# A helical minibinder against eIF3 subunit K

A methionine, flexible and sulfur-bearing, lay among the helices that formed the binding site on the target, eukaryotic translation initiation factor 3 subunit K. All structures and binding outcomes described here were model predictions, and experiments might show otherwise.

Target sequence: MASSFEQMRANVGKLLRGIDRYQFNPAYFQTNVTSQILLKALTNLPHTDFTLCKCMIDQTHQEERPIRQILYLGNLLETCHFQSFWVQRTLEENRELIDGITGFEDSVRKFICHVVGITYQTIEHRLLAEMLGDPLDTQVKVWMNKYGWTENEDGQIFIFNQEESVKPKNIVEKIDFESVSSIMATSQ

Starting binder, 67 residues: PSIEMIVDLFLDAVRYVRQAIENGIPVDSKEDPMRLFEDFLRRYFRDNGLDEDDLREIRRLFRELMR

In silico complex, binder last:
Amino acid sequence: MASSFEQMRANVGKLLRGIDRYQFNPAYFQTNVTSQILLKALTNLPHTDFTLCKCMIDQTHQEERPIRQILYLGNLLETCHFQSFWVQRTLEENRELIDGITGFEDSVRKFICHVVGITYQTIEHRLLAEMLGDPLDTQVKVWMNKYGWTENEDGQIFIFNQEESVKPKNIVEKIDFESVSSIMATSQ
Amino acid sequence: PSIEMIVDLFLDAVRYVRQAIENGIPVDSKEDPMRLFEDFLRRYFRDNGLDEDDLREIRRLFRELMR
Repeated sequence: MASSFEQMRANVGKLLRGIDRYQFNPAYFQTNVTSQILLKALTNLPHTDFTLCKCMIDQTHQEERPIRQILYLGNLLETCHFQSFWVQRTLEENRELIDGITGFEDSVRKFICHVVGITYQTIEHRLLAEMLGDPLDTQVKVWMNKYGWTENEDGQIFIFNQEESVKPKNIVEKIDFESVSSIMATSQ
Repeated sequence: PSIEMIVDLFLDAVRYVRQAIENGIPVDSKEDPMRLFEDFLRRYFRDNGLDEDDLREIRRLFRELMR
């Protein structure tokens, strides 16, 4: 048993009794917990955790402003509208939400690199910088090196990888196809 | 850190539901994911020796989120 599980066990009982009784404003607490659930689910893209959370969480909560904003951000990411996501991130309310989740932006960039890795054989450096929300071009080489992508003198980044394109794409496409069919049958 | 633990438990339950769906467990209605979610919580508390009273309170909290 990992020490993190033992810590969670020791703290859960104490926490529940305290939160339930004294600080608890039901609407405020529910909104805060729901917001963090949804934002953290987005850090696991391309997995469908966010979509499942949307289906399971009370729809009346989804109309309220912090939740509604988070759902809009999630939709941009799920539909790969990354440039629009970075524009939305510049809004003060959205920045406050995102800043509350440690590592959120890096998780988004990891997802972007995943999408780029299965979509392109080559991509312009400038386009990748735009997709990563990196207008000062300070992180592109870091992310390239993380995935073994190489760049030529003309600013073309080579992503293709004979073995990686077969294995990751087959797994992702198979999972996405079966997941979409199953989710469409249940999530209406 | 205490809210983070609740959030992480909820998402662990969601992950369990996702994996069950990916393994071909049929989902005929919205209630089937909720049952899988609840089954996860029961197993989690049992397997980690957690108090049944705490399970009851966590289930109450999560039901209110999912109303």

That methionine, target Met56, met the binder's second and third helices. The binder's first helix laid hydrophobic side chains across target Leu15, Ile37 and Leu52, and formed salt bridges with target Lys40 and Asp49. Each round mutated the working design, the best binder up to that point.

## Round 1: Positions 33 and 61

Changing proline 33 to leucine and leucine 61 to isoleucine brought a predicted gain in complex formation. In the second helix, Pro33 had only grazed target Met56, whereas Leu33 rested against it, as binder Val17 and Lys30 now did too. In the third helix, Ile61 kept target Phe29 and added Ile19. Better hydrophobic coverage probably helped, though this round could not apportion the credit. Both mutations were carried forward.

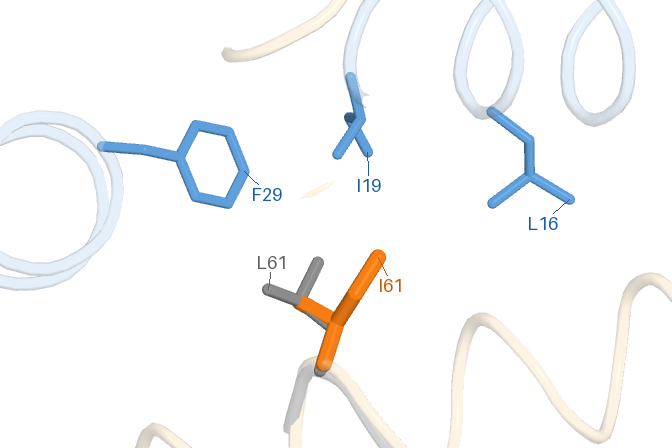
Leucine 61 (gray) to isoleucine (orange), with target Leu16, Ile19 and Phe29 in blue. The close-ups each come from a single predicted structure, whose polar contacts are dashed; the text counts only contacts that most of the models share.

## Round 2: Position 64

With glutamate 64 changed to glycine, the binder's hold was predicted to stay about the same. Glu64, in the third helix, had hydrogen-bonded to target Gln30, while glycine merely brushed Gln30 and His61. The bond apparently contributed little, perhaps because water could replace it. The working design kept glutamate.

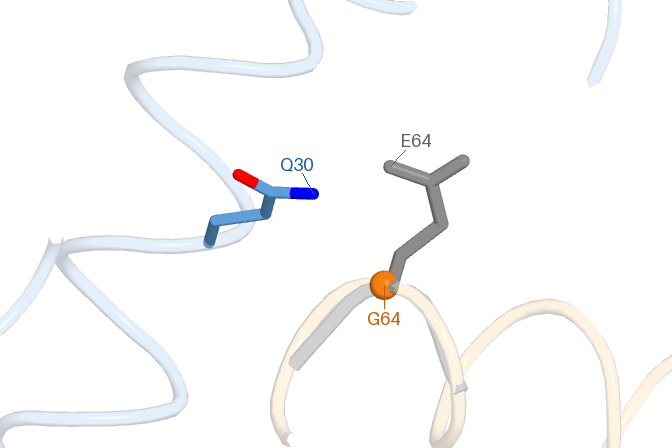
Glutamate 64 to glycine, beside target Gln30.

## Round 3: Positions 3 and 14

Mutating isoleucine 3 to glutamine and valine 14 to tyrosine severely impaired predicted binding. In the first helix, Ile3 had covered target Phe29 and Val33, and Val14 had nestled among Asp49, Leu52 and Cys53. The variant could not be placed reliably on the target. Added polarity at one hydrophobic contact, added bulk at the other, or both could have been responsible. Neither mutation was kept.

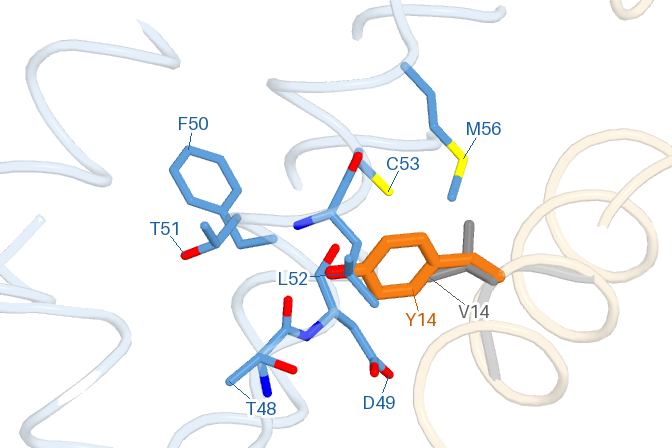
Valine 14 to tyrosine, overlaid on the earlier pose near target Asp49, Leu52, Cys53 and Met56.

## Round 4: Positions 14 and 64

The computed consequence of valine 14 to methionine with glutamate 64 to leucine was a loss in binding. Met14 retained target Leu52 and Cys53 but traded Asp49 for Met56, and Leu64 made a backbone hydrogen bond to target Gln30. Binder Phe10 gained target Cys53, but binder Ile6, Val17 and Ile58 lost target Ile19, Met56 and Leu16, respectively. The longer methionine may have disturbed the fit, although its effect was not isolated. Both were discarded.

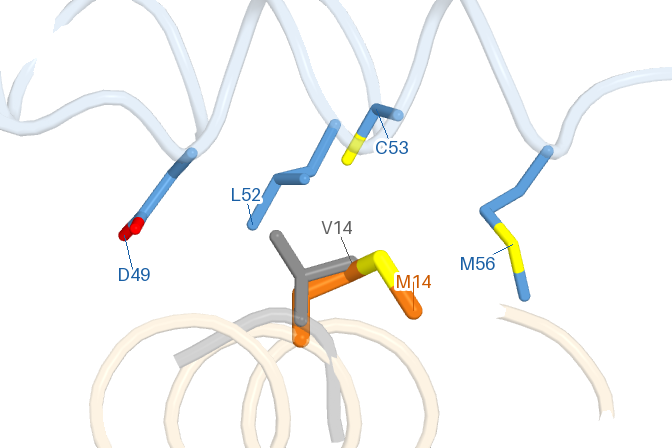
Valine 14 to methionine, among target Asp49, Leu52, Cys53 and Met56.

## Round 5: Positions 47 and 65

With aspartate 47 changed to asparagine and leucine 65 to phenylalanine, the modelled hold loosened. Position 47, in the second helix, had no lasting target contact in either form. Phe65, like the leucine, lay against target Gln30 and Val33 and shared a backbone hydrogen bond with Asp58. These contacts did not explain the loss, and the pair was dropped.

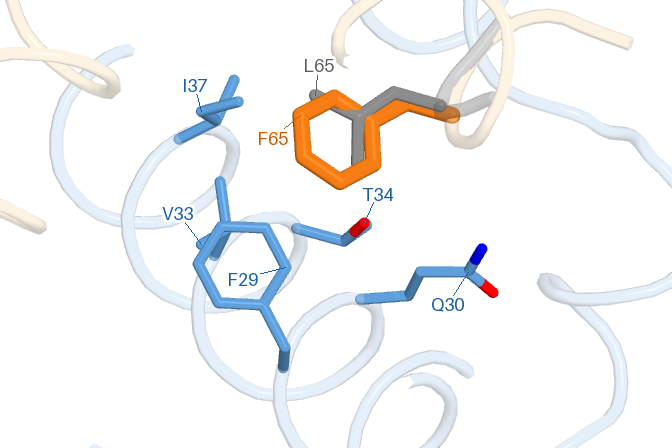
Leucine 65 to phenylalanine, near target Phe29, Gln30, Val33 and Ile37.

## Round 6: Positions 22 and 67

Glutamate 22 to aspartate, together with arginine 67 to methionine, hardly moved predicted binding. Position 22 stayed clear of the target, while the binder's terminal residue gave up its salt bridge to target Asp58. Contacts with target Arg9, Asn11 and Ile19 also lapsed, and binder Leu65 gained a backbone hydrogen bond to target His61. The working design stood.

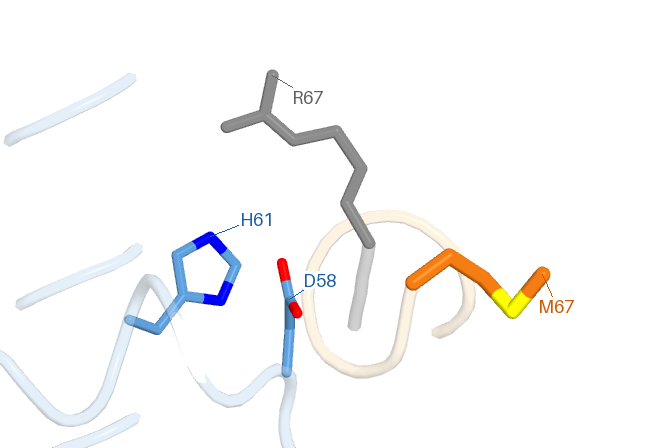
Arginine 67 to methionine, beside target Asp58 and His61.

## Round 7: Position 67

Arginine 67 to asparagine made no appreciable difference to computed complex formation. The shorter, neutral side chain scarcely reached target Asp58. This suggested that the salt bridge was dispensable, as ion pairs at mobile chain ends often are. Arginine was retained.

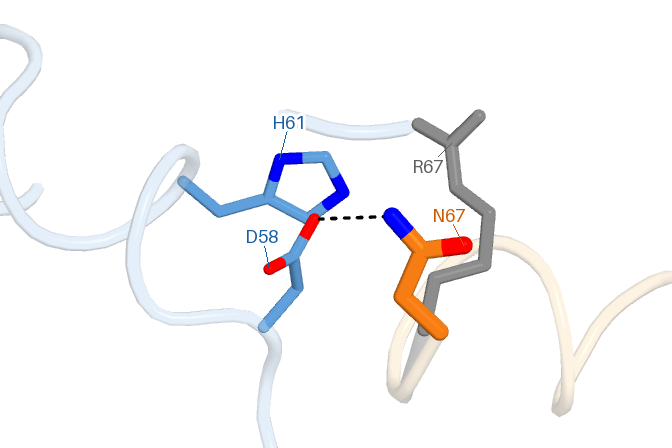
Arginine 67 to asparagine, beside target Asp58 and His61.

## Round 8: Position 64

With glutamate 64 changed to glutamine, the binder's grip was expected to hold steady. The amide preserved the hydrogen bond to target Gln30, so the negative charge seemed unnecessary, in keeping with the glycine result. The mutation was not adopted.

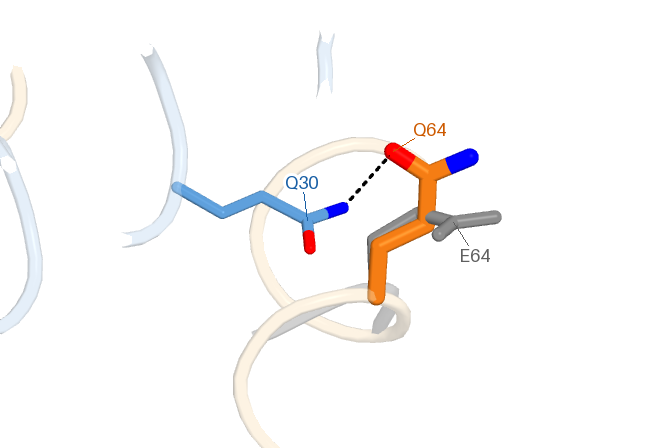
Glutamate 64 to glutamine, beside target Gln30.

## Round 9: Positions 57 and 67

Glutamate 57 to aspartate and arginine 67 to glutamine left predicted binding much as it was. Glu57, in the third helix, had leaned on target Leu16, a contact the shorter aspartate did not sustain. Gln67 only skimmed target Asp58, and binder Gly49 lost its backbone hydrogen bond to target Arg9. None of these contacts appeared essential, and the working design was unchanged.

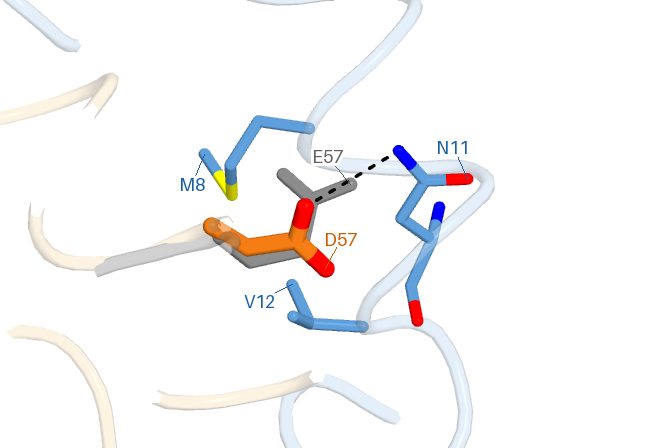
Glutamate 57 to aspartate, with the old binder laid onto the new pose and target Met8, Asn11 and Val12 drawn.

## Round 10: Positions 30 and 65

For lysine 30 to arginine with leucine 65 to glutamate, the predicted result was a large loss in binding. In the second helix, Arg30 hydrogen-bonded to the backbone of target Cys55 and Met56, where lysine had rested against Met56. Glu65 lost the leucine's contacts with target Gln30, Val33 and Asp58, and the binder shifted on the site. A charge in leucine's hydrophobic place was a plausible cause, but neither mutation was tested alone. Both were rejected.

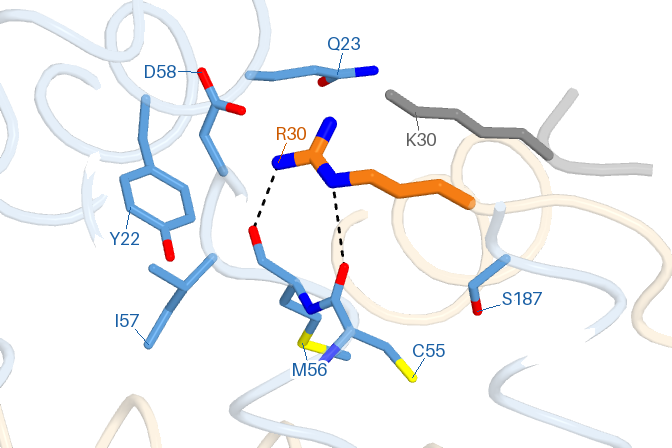
Lysine 30 to arginine, near target Cys55, Met56, Ile57 and Asp58.

## Round 11: Position 30

With lysine 30 changed to tryptophan, the modelled hold remained about level. The indole took over the contact with target Met56. Binder Arg67 gained a backbone hydrogen bond to that methionine, while binder Val17 lost touch with it. The position seemed to accept bulk without profiting from it, and lysine stayed.

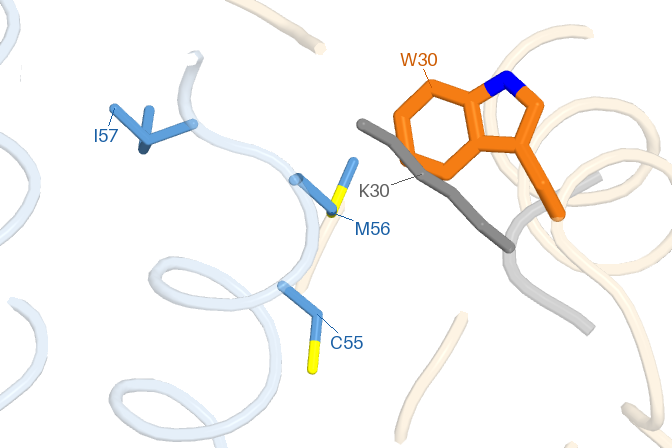
Lysine 30 to tryptophan, beside target Cys55, Met56 and Ile57.

## Round 12: Positions 7 and 10

Valine 7 to glutamine and phenylalanine 10 to valine greatly impaired computed binding. From the first helix, Val7 had met target Val33, Gln36 and Ile37, with Phe10 also pressing on Ile37. No dependable arrangement of the complex emerged afterward. Together, a polar side chain and a smaller one probably stripped hydrophobic cover from this patch. The pair was set aside.

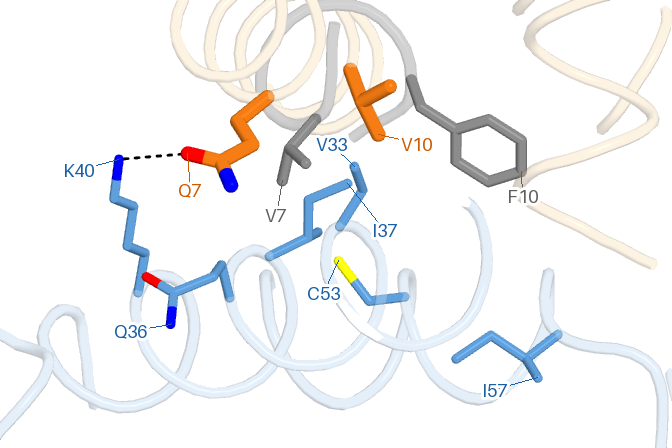
Valine 7 to glutamine and phenylalanine 10 to valine, near target Val33, Gln36, Ile37 and Cys53.

## Round 13: Position 61

Returning isoleucine 61 to leucine made little difference to predicted complex formation. Leucine kept target Phe29 but let go of Ile19, and contacts elsewhere with target Arg9, Val12 and Met56 lapsed. Because this variant differed from the start only by Leu33, that residue probably supplied most of the first round's gain. The working design kept Ile61.

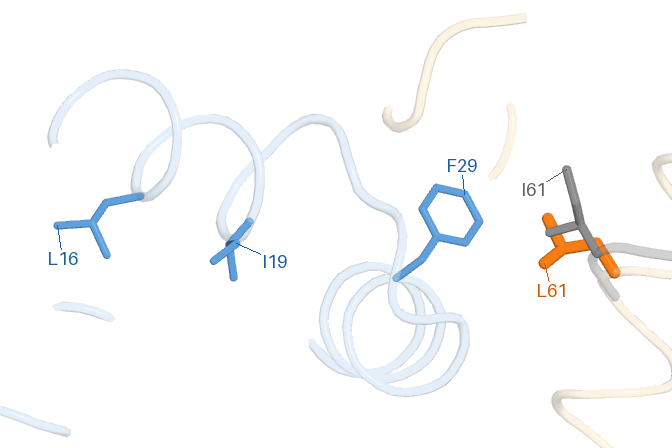
Isoleucine 61 to leucine, near target Leu16, Ile19 and Phe29.

## Round 14: Position 11

With leucine 11 changed to lysine, the binder's hold was predicted to loosen drastically. Leu11, midway along the first helix, had fitted against target Lys40 and Ala41, and the variant had no trustworthy placement. Burying a positive charge beside the target's own lysine was the likely obstacle. Leucine remained.

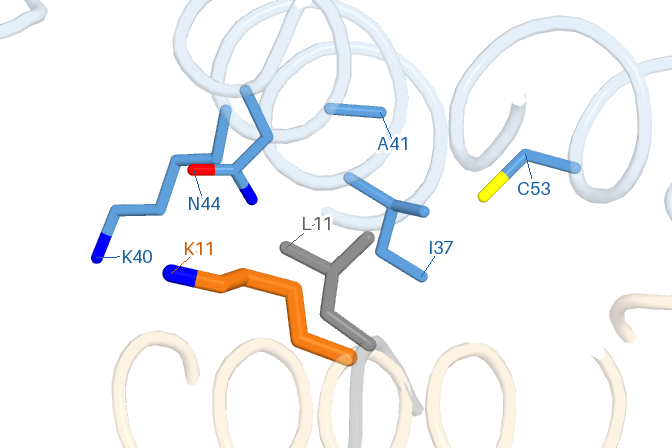
Leucine 11 to lysine, among target Ile37, Lys40, Ala41 and Asn44.

## Round 15: Position 6

Isoleucine 6 to leucine improved predicted binding. This first-helix position kept target Leu15 and exchanged Ile19 for Phe29 and Val33. Binder Met5 gained target Val12, although binder Val7 and Val17 lost target Val33 and Met56, respectively. Moving the branch one carbon farther from the backbone apparently suited the shape of this hydrophobic patch. Leu6 entered the working design.

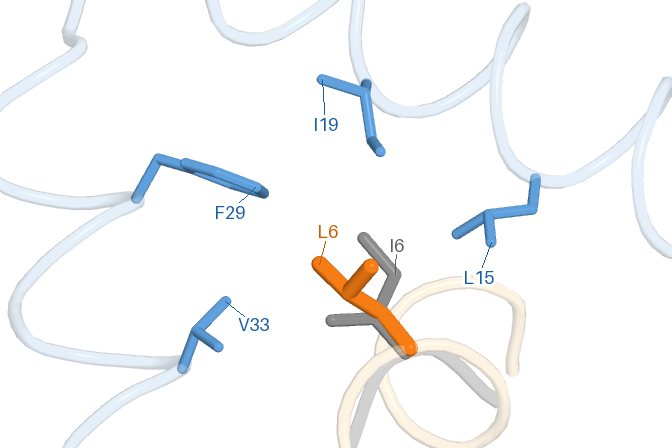
Isoleucine 6 to leucine, among target Leu15, Ile19, Phe29 and Val33.

## Round 16: Position 10

Phenylalanine 10 to methionine caused a large loss in computed binding. Both side chains touched target Ile37. Elsewhere, contacts with target Phe5, Met8 and Val12 were lost as others formed with Gln30, Val33 and Lys40. These exchanges did not readily explain so large an effect, but a flexible chain may have filled the space less well than a broad, rigid ring. Phenylalanine was kept.

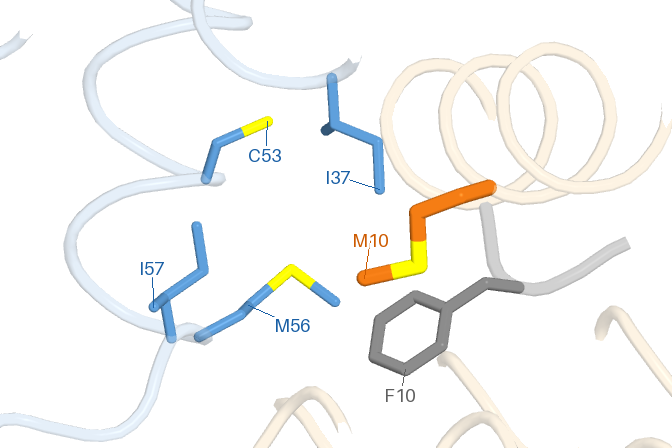
Phenylalanine 10 to methionine, near target Ile37, Cys53, Met56 and Ile57.

## The final design and the target's preferences

The best design combined isoleucine 6 to leucine, proline 33 to leucine and leucine 61 to isoleucine. It was predicted to bind far better than the start, with a confidently modelled interface.

Final sequence: PSIEMLVDLFLDAVRYVRQAIENGIPVDSKEDLMRLFEDFLRRYFRDNGLDEDDLREIRRIFRELMR

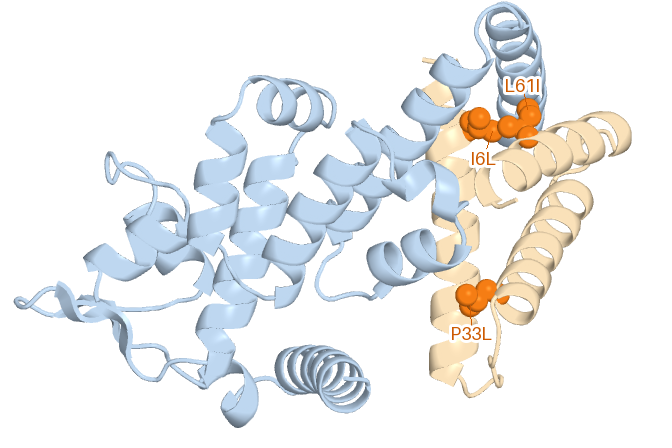
The final complex, with the target pale blue, the binder pale orange and the side chains that differ from the start as orange spheres.

The predictions favored a closely fitted hydrophobic face on the binder's first helix: leucine at 6 against target Leu15, Phe29 and Val33, phenylalanine at 10 against Ile37, and leucine at 11 against Lys40 and Ala41. They also favored leucine at binder position 33, against target Met56. Paired mutations supported, less directly, keeping the binder's aliphatic Ile3, Val7, Val14 and Leu65. Salt bridges from binder Asp8 and Arg18 to target Lys40 and Asp49 persisted but were never tested.

Binder positions 30, 61, 64 and 67 each tolerated some substitution, and their individual mutations offered no clear predicted gain. The changes to avoid, by these predictions, were adding charge or polarity to the hydrophobic face, removing the ring at position 10 and, more tentatively, enlarging the side chains at 14 and 65.